# Edits to a minibinder against an Arc-like DNA binding domain-containing protein

The surface covered by the binder was a largely helical, hydrophobic stretch of an Arc-like DNA binding domain-containing protein from Variovorax boronicumulans. The binder was a helical miniprotein of 72 residues.

Target sequence: MAKKEIGRPPTAHIPPFGLRLQPELKERIEAASKAAGRSMNAEIVDRLEASFANLDAIRGLEARLMESERAAAKHEMNAIKDRMRSLQYLTTLSAVIEKLPDAFFEDDPKLADLVAEFRGKGNEILETGISQALADLTRFRESISEGVASGRIKVVSQEEADAHRAAKKKT

Starting binder: SLKDVFKELGVDPEGAEPFIKFFEAALERGLSEKEMAFIDKMAEAAKKYGQDEVAKILEAFKKMEKEKKDKN

Modelled complex:
Amino acid sequence: MAKKEIGRPPTAHIPPFGLRLQPELKERIEAASKAAGRSMNAEIVDRLEASFANLDAIRGLEARLMESERAAAKHEMNAIKDRMRSLQYLTTLSAVIEKLPDAFFEDDPKLADLVAEFRGKGNEILETGISQALADLTRFRESISEGVASGRIKVVSQEEADAHRAAKKKT
Amino acid sequence: SLKDVFKELGVDPEGAEPFIKFFEAALERGLSEKEMAFIDKMAEAAKKYGQDEVAKILEAFKKMEKEKKDKN
Repeated sequence: MAKKEIGRPPTAHIPPFGLRLQPELKERIEAASKAAGRSMNAEIVDRLEASFANLDAIRGLEARLMESERAAAKHEMNAIKDRMRSLQYLTTLSAVIEKLPDAFFEDDPKLADLVAEFRGKGNEILETGISQALADLTRFRESISEGVASGRIKVVSQEEADAHRAAKKKT
Repeated sequence: SLKDVFKELGVDPEGAEPFIKFFEAALERGLSEKEMAFIDKMAEAAKKYGQDEVAKILEAFKKMEKEKKDKN
């Protein structure tokens, strides 16, 4: 294993502390320091530094998971909104076709049949689509609410979301 | 084409198909001056009530009818 001991700051000027350890833990640290070929102090310092770094790494992974879950929820909500907007446009166009004067296109059986289709089945299809989109929105909101209540989904502040995006840009 | 206009506006292709069929059949048959005036009136109404995307569809339809008559 490569040694990276060059540049370790001198500690002779730092006042020592007392540290009480359970005997079993002290034995584990002594064995680890002996196996690594370094002092008890160096072994403890390295393990403390690694512990802080591991906690920071875990917090970073949690922030990325939250952002991924937020992004997925945002995409699903936007898809539902886009479908509802599309249905609104089509509903308005159906109303235009329904308002055609009776004399328009009556000379063309194909067009007359299409107008009759809109007045009969076309509106049912759009109403069914709107009802389905509203049901999907309700199920989506219930899923988010249940996730928040159970702790699987966390509502984050704008400050926390901004900090996560800034940390992601560093990498 | 009208299909491209619906696609640019993000309208679901399956939901748009009956409307595309109607407008394409209307273009094939041709529209009278009264029928075109009605389309204009509906496009202006759509703009007035905040349905700008519907107005864009109706205006694209009107442009296609005018271009077809200019070629014929």

On the target, Y89, L90, L93, V96 and I97 lined one helix, followed by F104 and F105 and then by L111, L114 and F118. Below, residues numbered up to 72 are the binder's and higher numbers are the target's. Each design was compared with the parent sequence, the best available at that point. All structures and effects are model-based predictions, and none was tested experimentally.

## Design 1: G30I, K34A, E53F

With G30I, K34A and E53F engineered in, the binder was predicted to be a far looser partner. In the parent, loop residue G30 had no stable target contact, K34 in helix 3 grazed target F104, and E53 in helix 4 lay against Y89. The variant could not be placed reliably. Losing a flexible loop glycine may have strained the fold, but the edits were not separated.

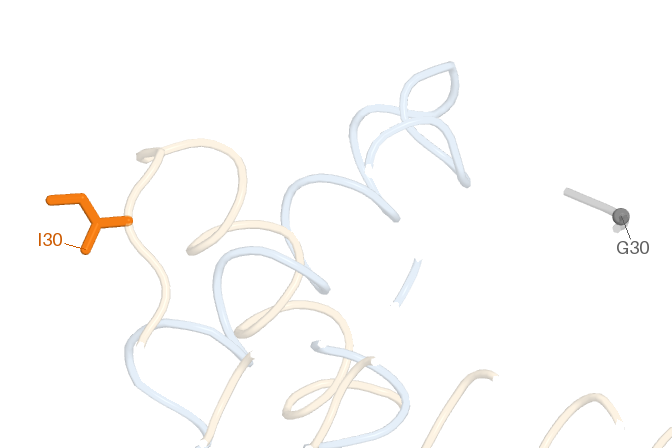
Close-up of G30I, with the old side chain gray and the new one orange; target residues, blue in close-ups, are too distant to be drawn here. Dashes in these pictures mark polar contacts in a single prediction; the discussion ignores those that don't recur across predictions.

## Design 2: F22D, E53D

F22D with E53D greatly weakened predicted affinity. F22 in helix 2 had nestled among target I97, L100, F105, L111, L114 and F118, and no dependable complex emerged after the edits. Burying a carboxylate among these hydrocarbons probably cost more than shortening E53 beside Y89.

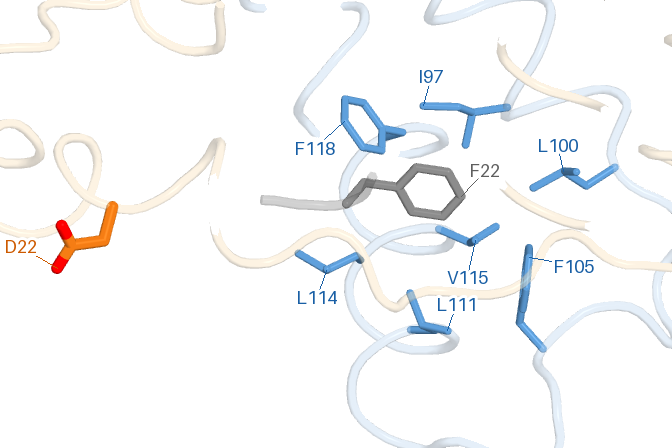
F22D with target I97, L100, F105, L111, L114, V115 and F118.

## Design 3: L2I, P13L, A46L

Taken as a whole, the L2I, P13L, A46L variant was expected to bind more tightly, and it became the parent sequence. Positions 2 and 13, in helices 1 and 2, had no lasting target contact before or after. In helix 3, L46 reached target V96, which alanine had not, so added hydrophobic packing was a plausible source of the gain. F6 also gained L90 and R29 hydrogen-bonded to the F104 backbone, while E35 left F105 and Q51 lost its hydrogen bond to T92.

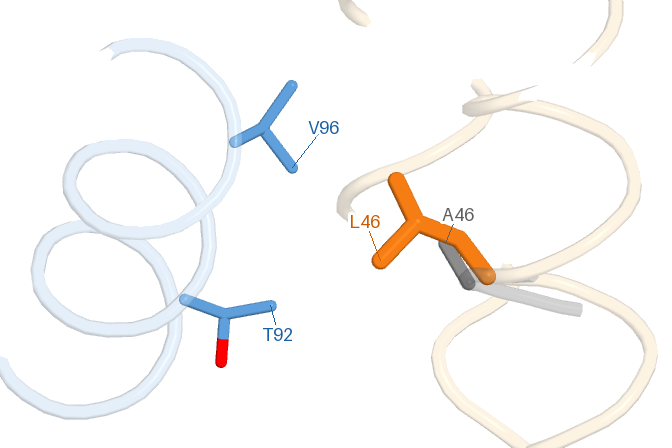
A46L with target T92 and V96.

## Design 4: F6Y, F23I

When F6Y and F23I were applied, modelled binding weakened sharply. F6 in helix 1 had covered target L90 and L93, and F23 in helix 2 had also met L93. The variant's position was unresolved. A hydroxyl beside these leucines, or the loss of a ring at 23, may have disturbed the packing.

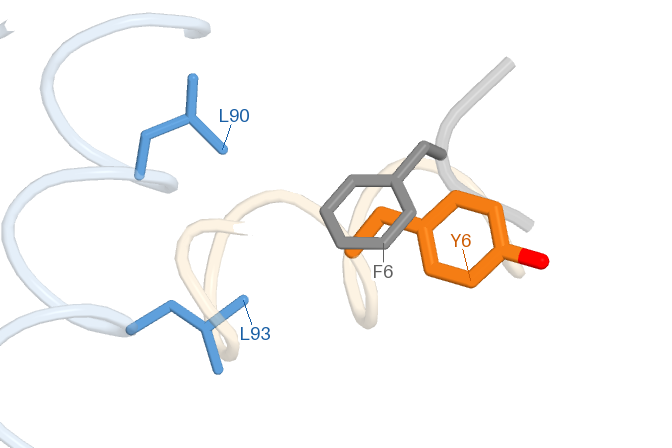
F6Y with target L90 and L93.

## Design 5: L9R, A25L, L58V

The upshot of L9R, A25L and L58V was much poorer predicted binding. The binder shifted on the target. Position 9 in helix 1 lost a faint contact with Y89, and position 58 in helix 4 brushed N123 instead of L93 and V96. A25 in helix 2 had fitted against K110 and L111, whereas leucine held neither, perhaps for lack of room. V11, F23 and R29 also lost contacts.

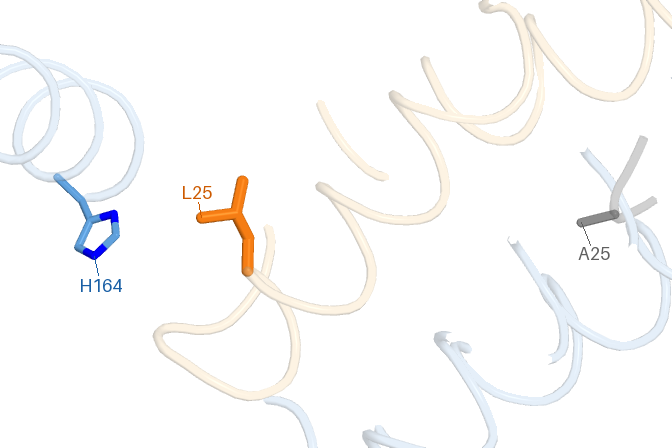
A25L with target H164.

## Design 6: D12Q, A26K

Carrying D12Q and A26K, the binder was expected to be a much looser partner. Loop residue D12 had formed a backbone hydrogen bond with target S86, and A26 in helix 2 had just reached L111. No reliable arrangement was found. Glutamine could in principle keep a backbone bond, so a long, charged lysine near L111 was the more obvious suspect.

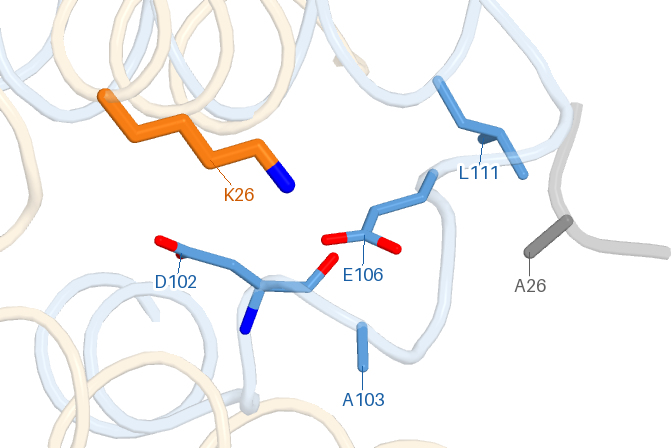
A26K with target D102, A103, E106 and L111.

## Design 7: F23Y, E28K

F23Y with E28K lowered predicted affinity. Both lay in helix 2. Y23 gave up the contact with target L93, and K28 lost a marginal one with K110, possibly through like-charge repulsion. E35 regained F105, but F6 left L90, L46 left V96 and Q51 left T92.

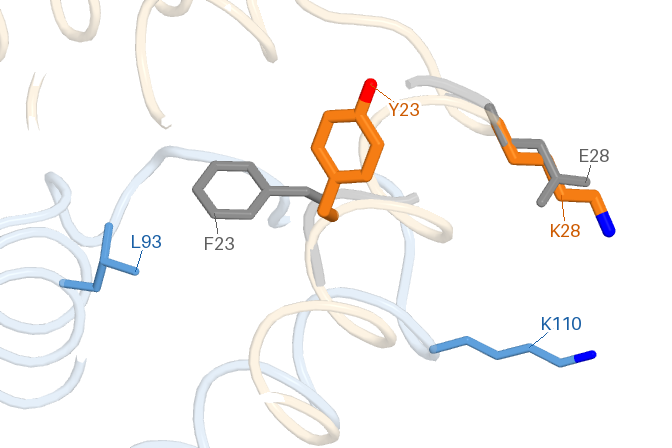
F23Y and E28K with target L93 and K110.

## Design 8: L9F, F19L, E35L

Considered as a whole, the L9F, F19L, E35L variant was likely, by the model, to bind less tightly than the parent. In helix 2, L19 kept target L90, L93 and F118 but lost S94 and I97, suggesting that it underfilled the site. F9 only skimmed R85 and Y89, and L35 in helix 3 met F104 as glutamate had. New contacts by K34, I57 and L58 came with losses by F6, F23 and Q51.

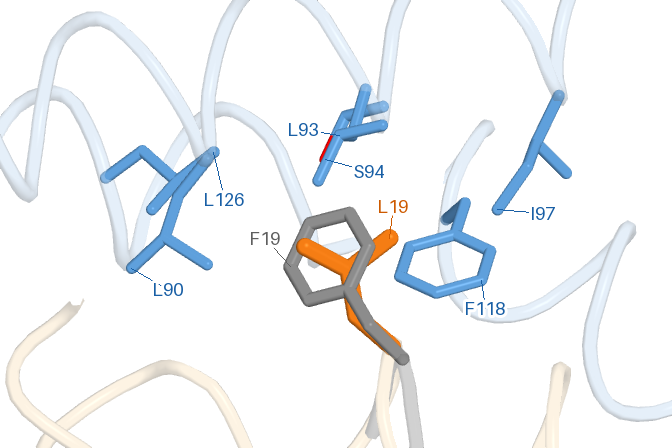
F19L with target L90, L93, S94, I97, F118 and L126.

## Design 9: A16F, F22W, F38I

Once A16F, F22W and F38I were introduced, computed binding fell steeply. In the parent, A16 in helix 2 grazed target L90, F22 sat among I97, L100, F105, L111 and V115, and F38 in helix 3 spanned K99, L100, P101 and F104. The variant had no convincing placement. The larger side chains at 16 and 22 may have crowded the interface.

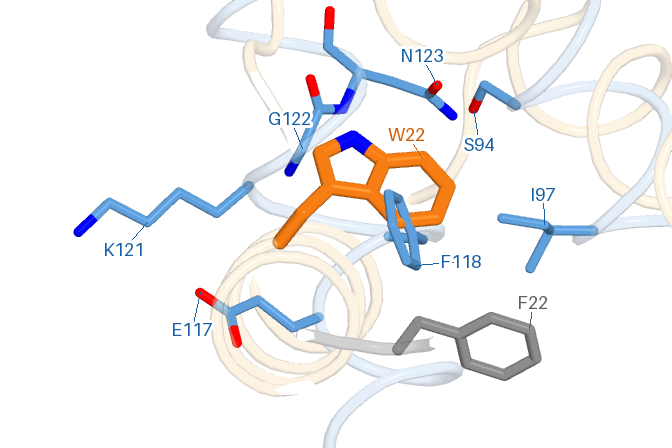
F22W with target S94, I97, E117, F118, K121, G122 and N123.

## Design 10: D12G, F19I, A26P

For D12G, F19I and A26P, the prediction was far weaker binding. The complex was too uncertain to show what became of their contacts with target S86, the site around L90 and F118, and L111, respectively. Proline probably disrupted helix 2, and isoleucine offered less bulk than the ring at 19.

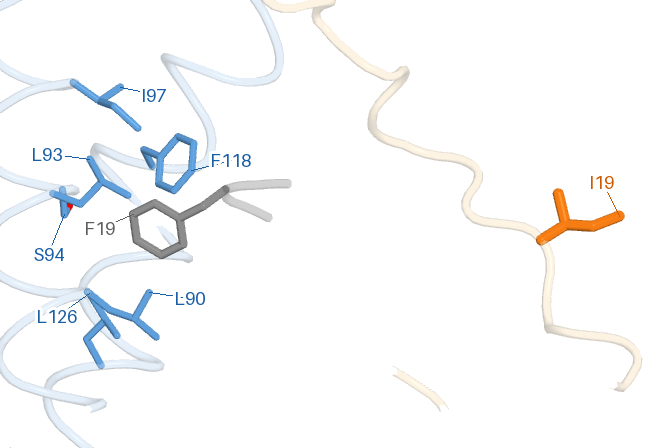
F19I with target L90, L93, S94, I97, F118 and L126.

## Design 11: A25G, M42V, E53K

With A25G, M42V and E53K built in, the target was predicted to find the binder a far looser partner. The original residues had touched target K110 and L111, V96, and Y89, respectively, and the variant could not be positioned with confidence. Glycine and valine both shortened contacting side chains and favor helices less, which may have weakened helices 2 and 3.

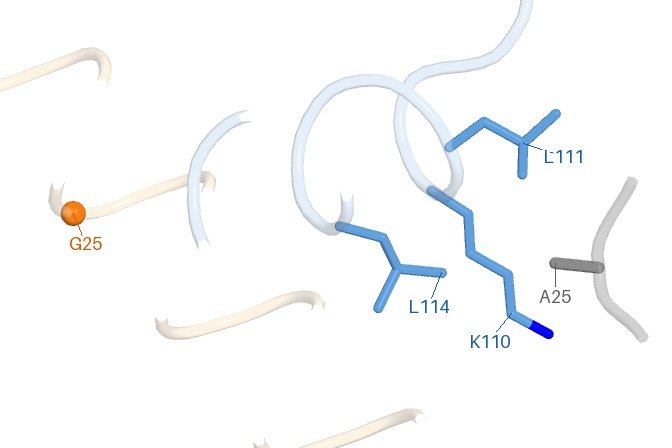
A25G with target K110, L111 and L114.

## Design 12: F6Y, L9F, F19Y

F6Y, L9F and F19Y together cut predicted affinity severely. No trustworthy complex was obtained. F6 and F19 had both lain against target L90 and L93, while L9 was peripheral. Two new hydroxyls in this greasy region may have lacked hydrogen-bond partners.

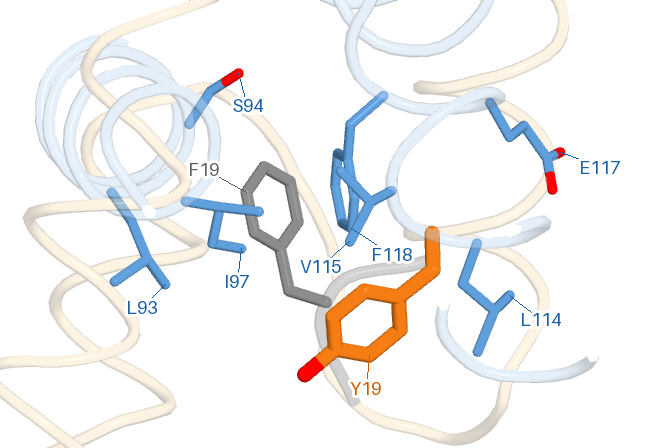
F19Y with target L93, S94, I97, L114, V115, E117 and F118.

## Design 13: G15D, F19W, F38E, Q51H

Taken together, G15D, F19W, F38E and Q51H were expected to tighten binding, and this variant became the parent sequence. Where G15 in helix 2 had only brushed target L90, D15 formed a salt bridge with R83 and touched I125. W19 kept L90, L93 and F118, gave up I97, reached G122, I125 and L126, and hydrogen-bonded to S94. The indole offered both a broad hydrophobic face and an NH donor, which plausibly suited this site.

Of the contacts made by F38, E38 retained only F104, and loop residue H51 met T92 as glutamine had. A16, P18 and L31 gained contacts with L90, I125 and F104, respectively. No single edit could be credited.

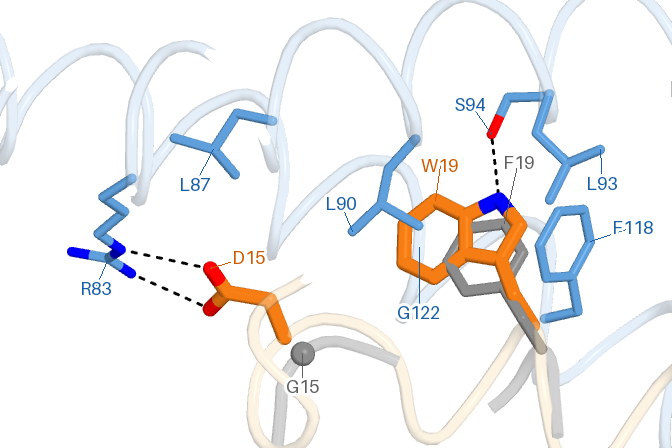
F19W and G15D with target R83, L87, L90, L93, S94, F118 and G122.

## Design 14: V11L, V54I

When V11L and V54I were applied, modelled binding weakened greatly. The binder adopted a different pose. Loop position 11 moved from target Y89 and L90 to M84, and position 54 in helix 4 exchanged Y89 and T92 for I97 and F118 while keeping L93. Each edit added just one carbon, suggesting little spare room around Y89.

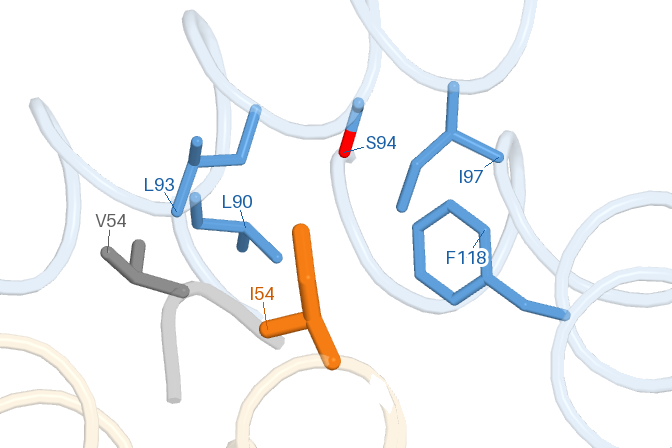
V54I with target L90, L93, S94, I97 and F118.

## Design 15: V11L, D15Y, R29Q, L46V

The net result of V11L, D15Y, R29Q and L46V was much worse predicted binding. The variant's placement was uncertain. The edits removed the charges that had paired D15 with target R83 and R29, in helix 2, with D107. They also shortened the side chain reaching V96 and again enlarged position 11. Any of these could have contributed.

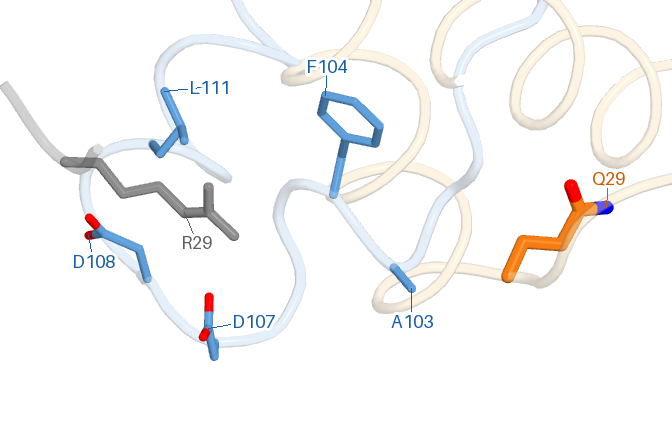
R29Q with target A103, F104, D107, D108 and L111.

## Design 16: F22L, E35Q

With F22L and E35Q engineered in, the binder was predicted to be a tighter partner, and it became the parent sequence. L22 kept target I97, F105 and V115 and added L114 and F118, perhaps because a smaller, still hydrophobic side chain settled better alongside W19. Q35 stayed against F104 and hydrogen-bonded to its backbone; an amide can donate such a bond, whereas a carboxylate cannot. A26 gained F105, and I39 replaced L31 against F104. The two edits were not assessed separately.

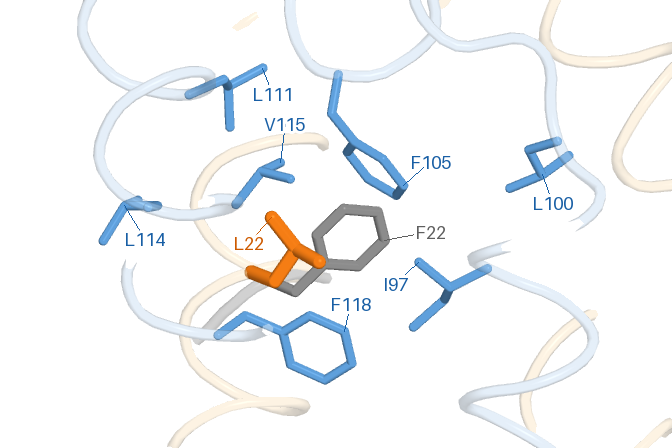
F22L with target I97, L100, F105, L111, L114, V115 and F118.

## Design 17: F6I, F23Y, L46Q, E53I

F6I, F23Y, L46Q and E53I reduced predicted affinity drastically. F6 had met target L90 and L93, F23 had met L93 and I97, L46 had met V96, and E53 had met Y89. No credible complex was found. Losing a ring at 6 and adding polar groups at 23 and 46 probably eroded the hydrophobic face.

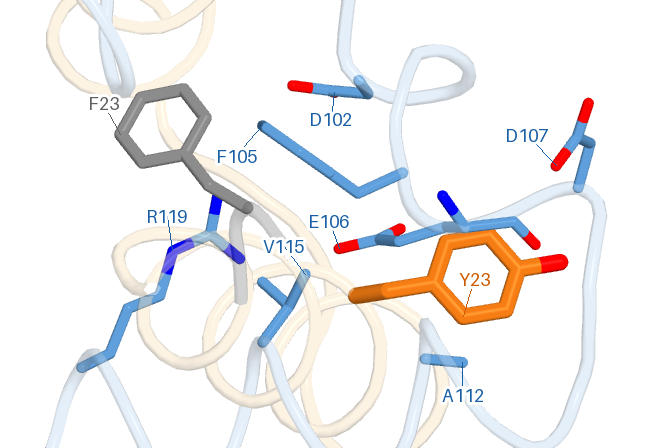
F23Y with target D102, F105, E106, D107, A112, V115 and R119.

## What the target wants from a binder

The best sequence was design 16, which combined L2I, P13L, G15D, F19W, F22L, E35Q, F38E, A46L and Q51H. Its complex was modelled with confidence, and it was predicted to bind far better than the starting binder.

Final binder: SIKDVFKELGVDLEDAEPWIKLFEAALERGLSEKQMAEIDKMAEALKKYGHDEVAKILEAFKKMEKEKKDKN

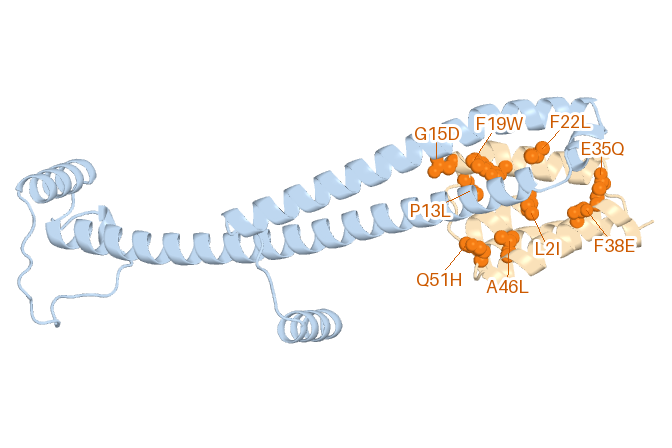
The final complex, with the target pale blue, the binder pale orange and side chains that differ from the start shown as orange spheres.

The predictions favored a closely fitted hydrophobic face centered on helix 2. Binder position 19 suited a large aromatic residue, with tryptophan spanning target L90 to L126 and bonding to S94, while position 22 suited a medium-sized hydrophobic one between I97, F105 and F118. Phenylalanines at 6 and 23 covered L93, M42 and L46 covered V96, and valines at 11 and 54 fitted around Y89. At the rim, the favored arrangement paired D15 with target R83 and R29 with D107, and gave the F104 backbone hydrogen bonds from R29 and Q35.

The predictions disfavored variants with aspartate or tryptophan at 22, leucine, isoleucine or tyrosine at 19, tyrosine or isoleucine at 6 or 23, or larger residues at 11 and 54. Variants that replaced A25, A26, D12 or E53 also fared poorly, although the contacts did not fully explain why. Because every design combined edits, these preferences remained inferences about individual positions.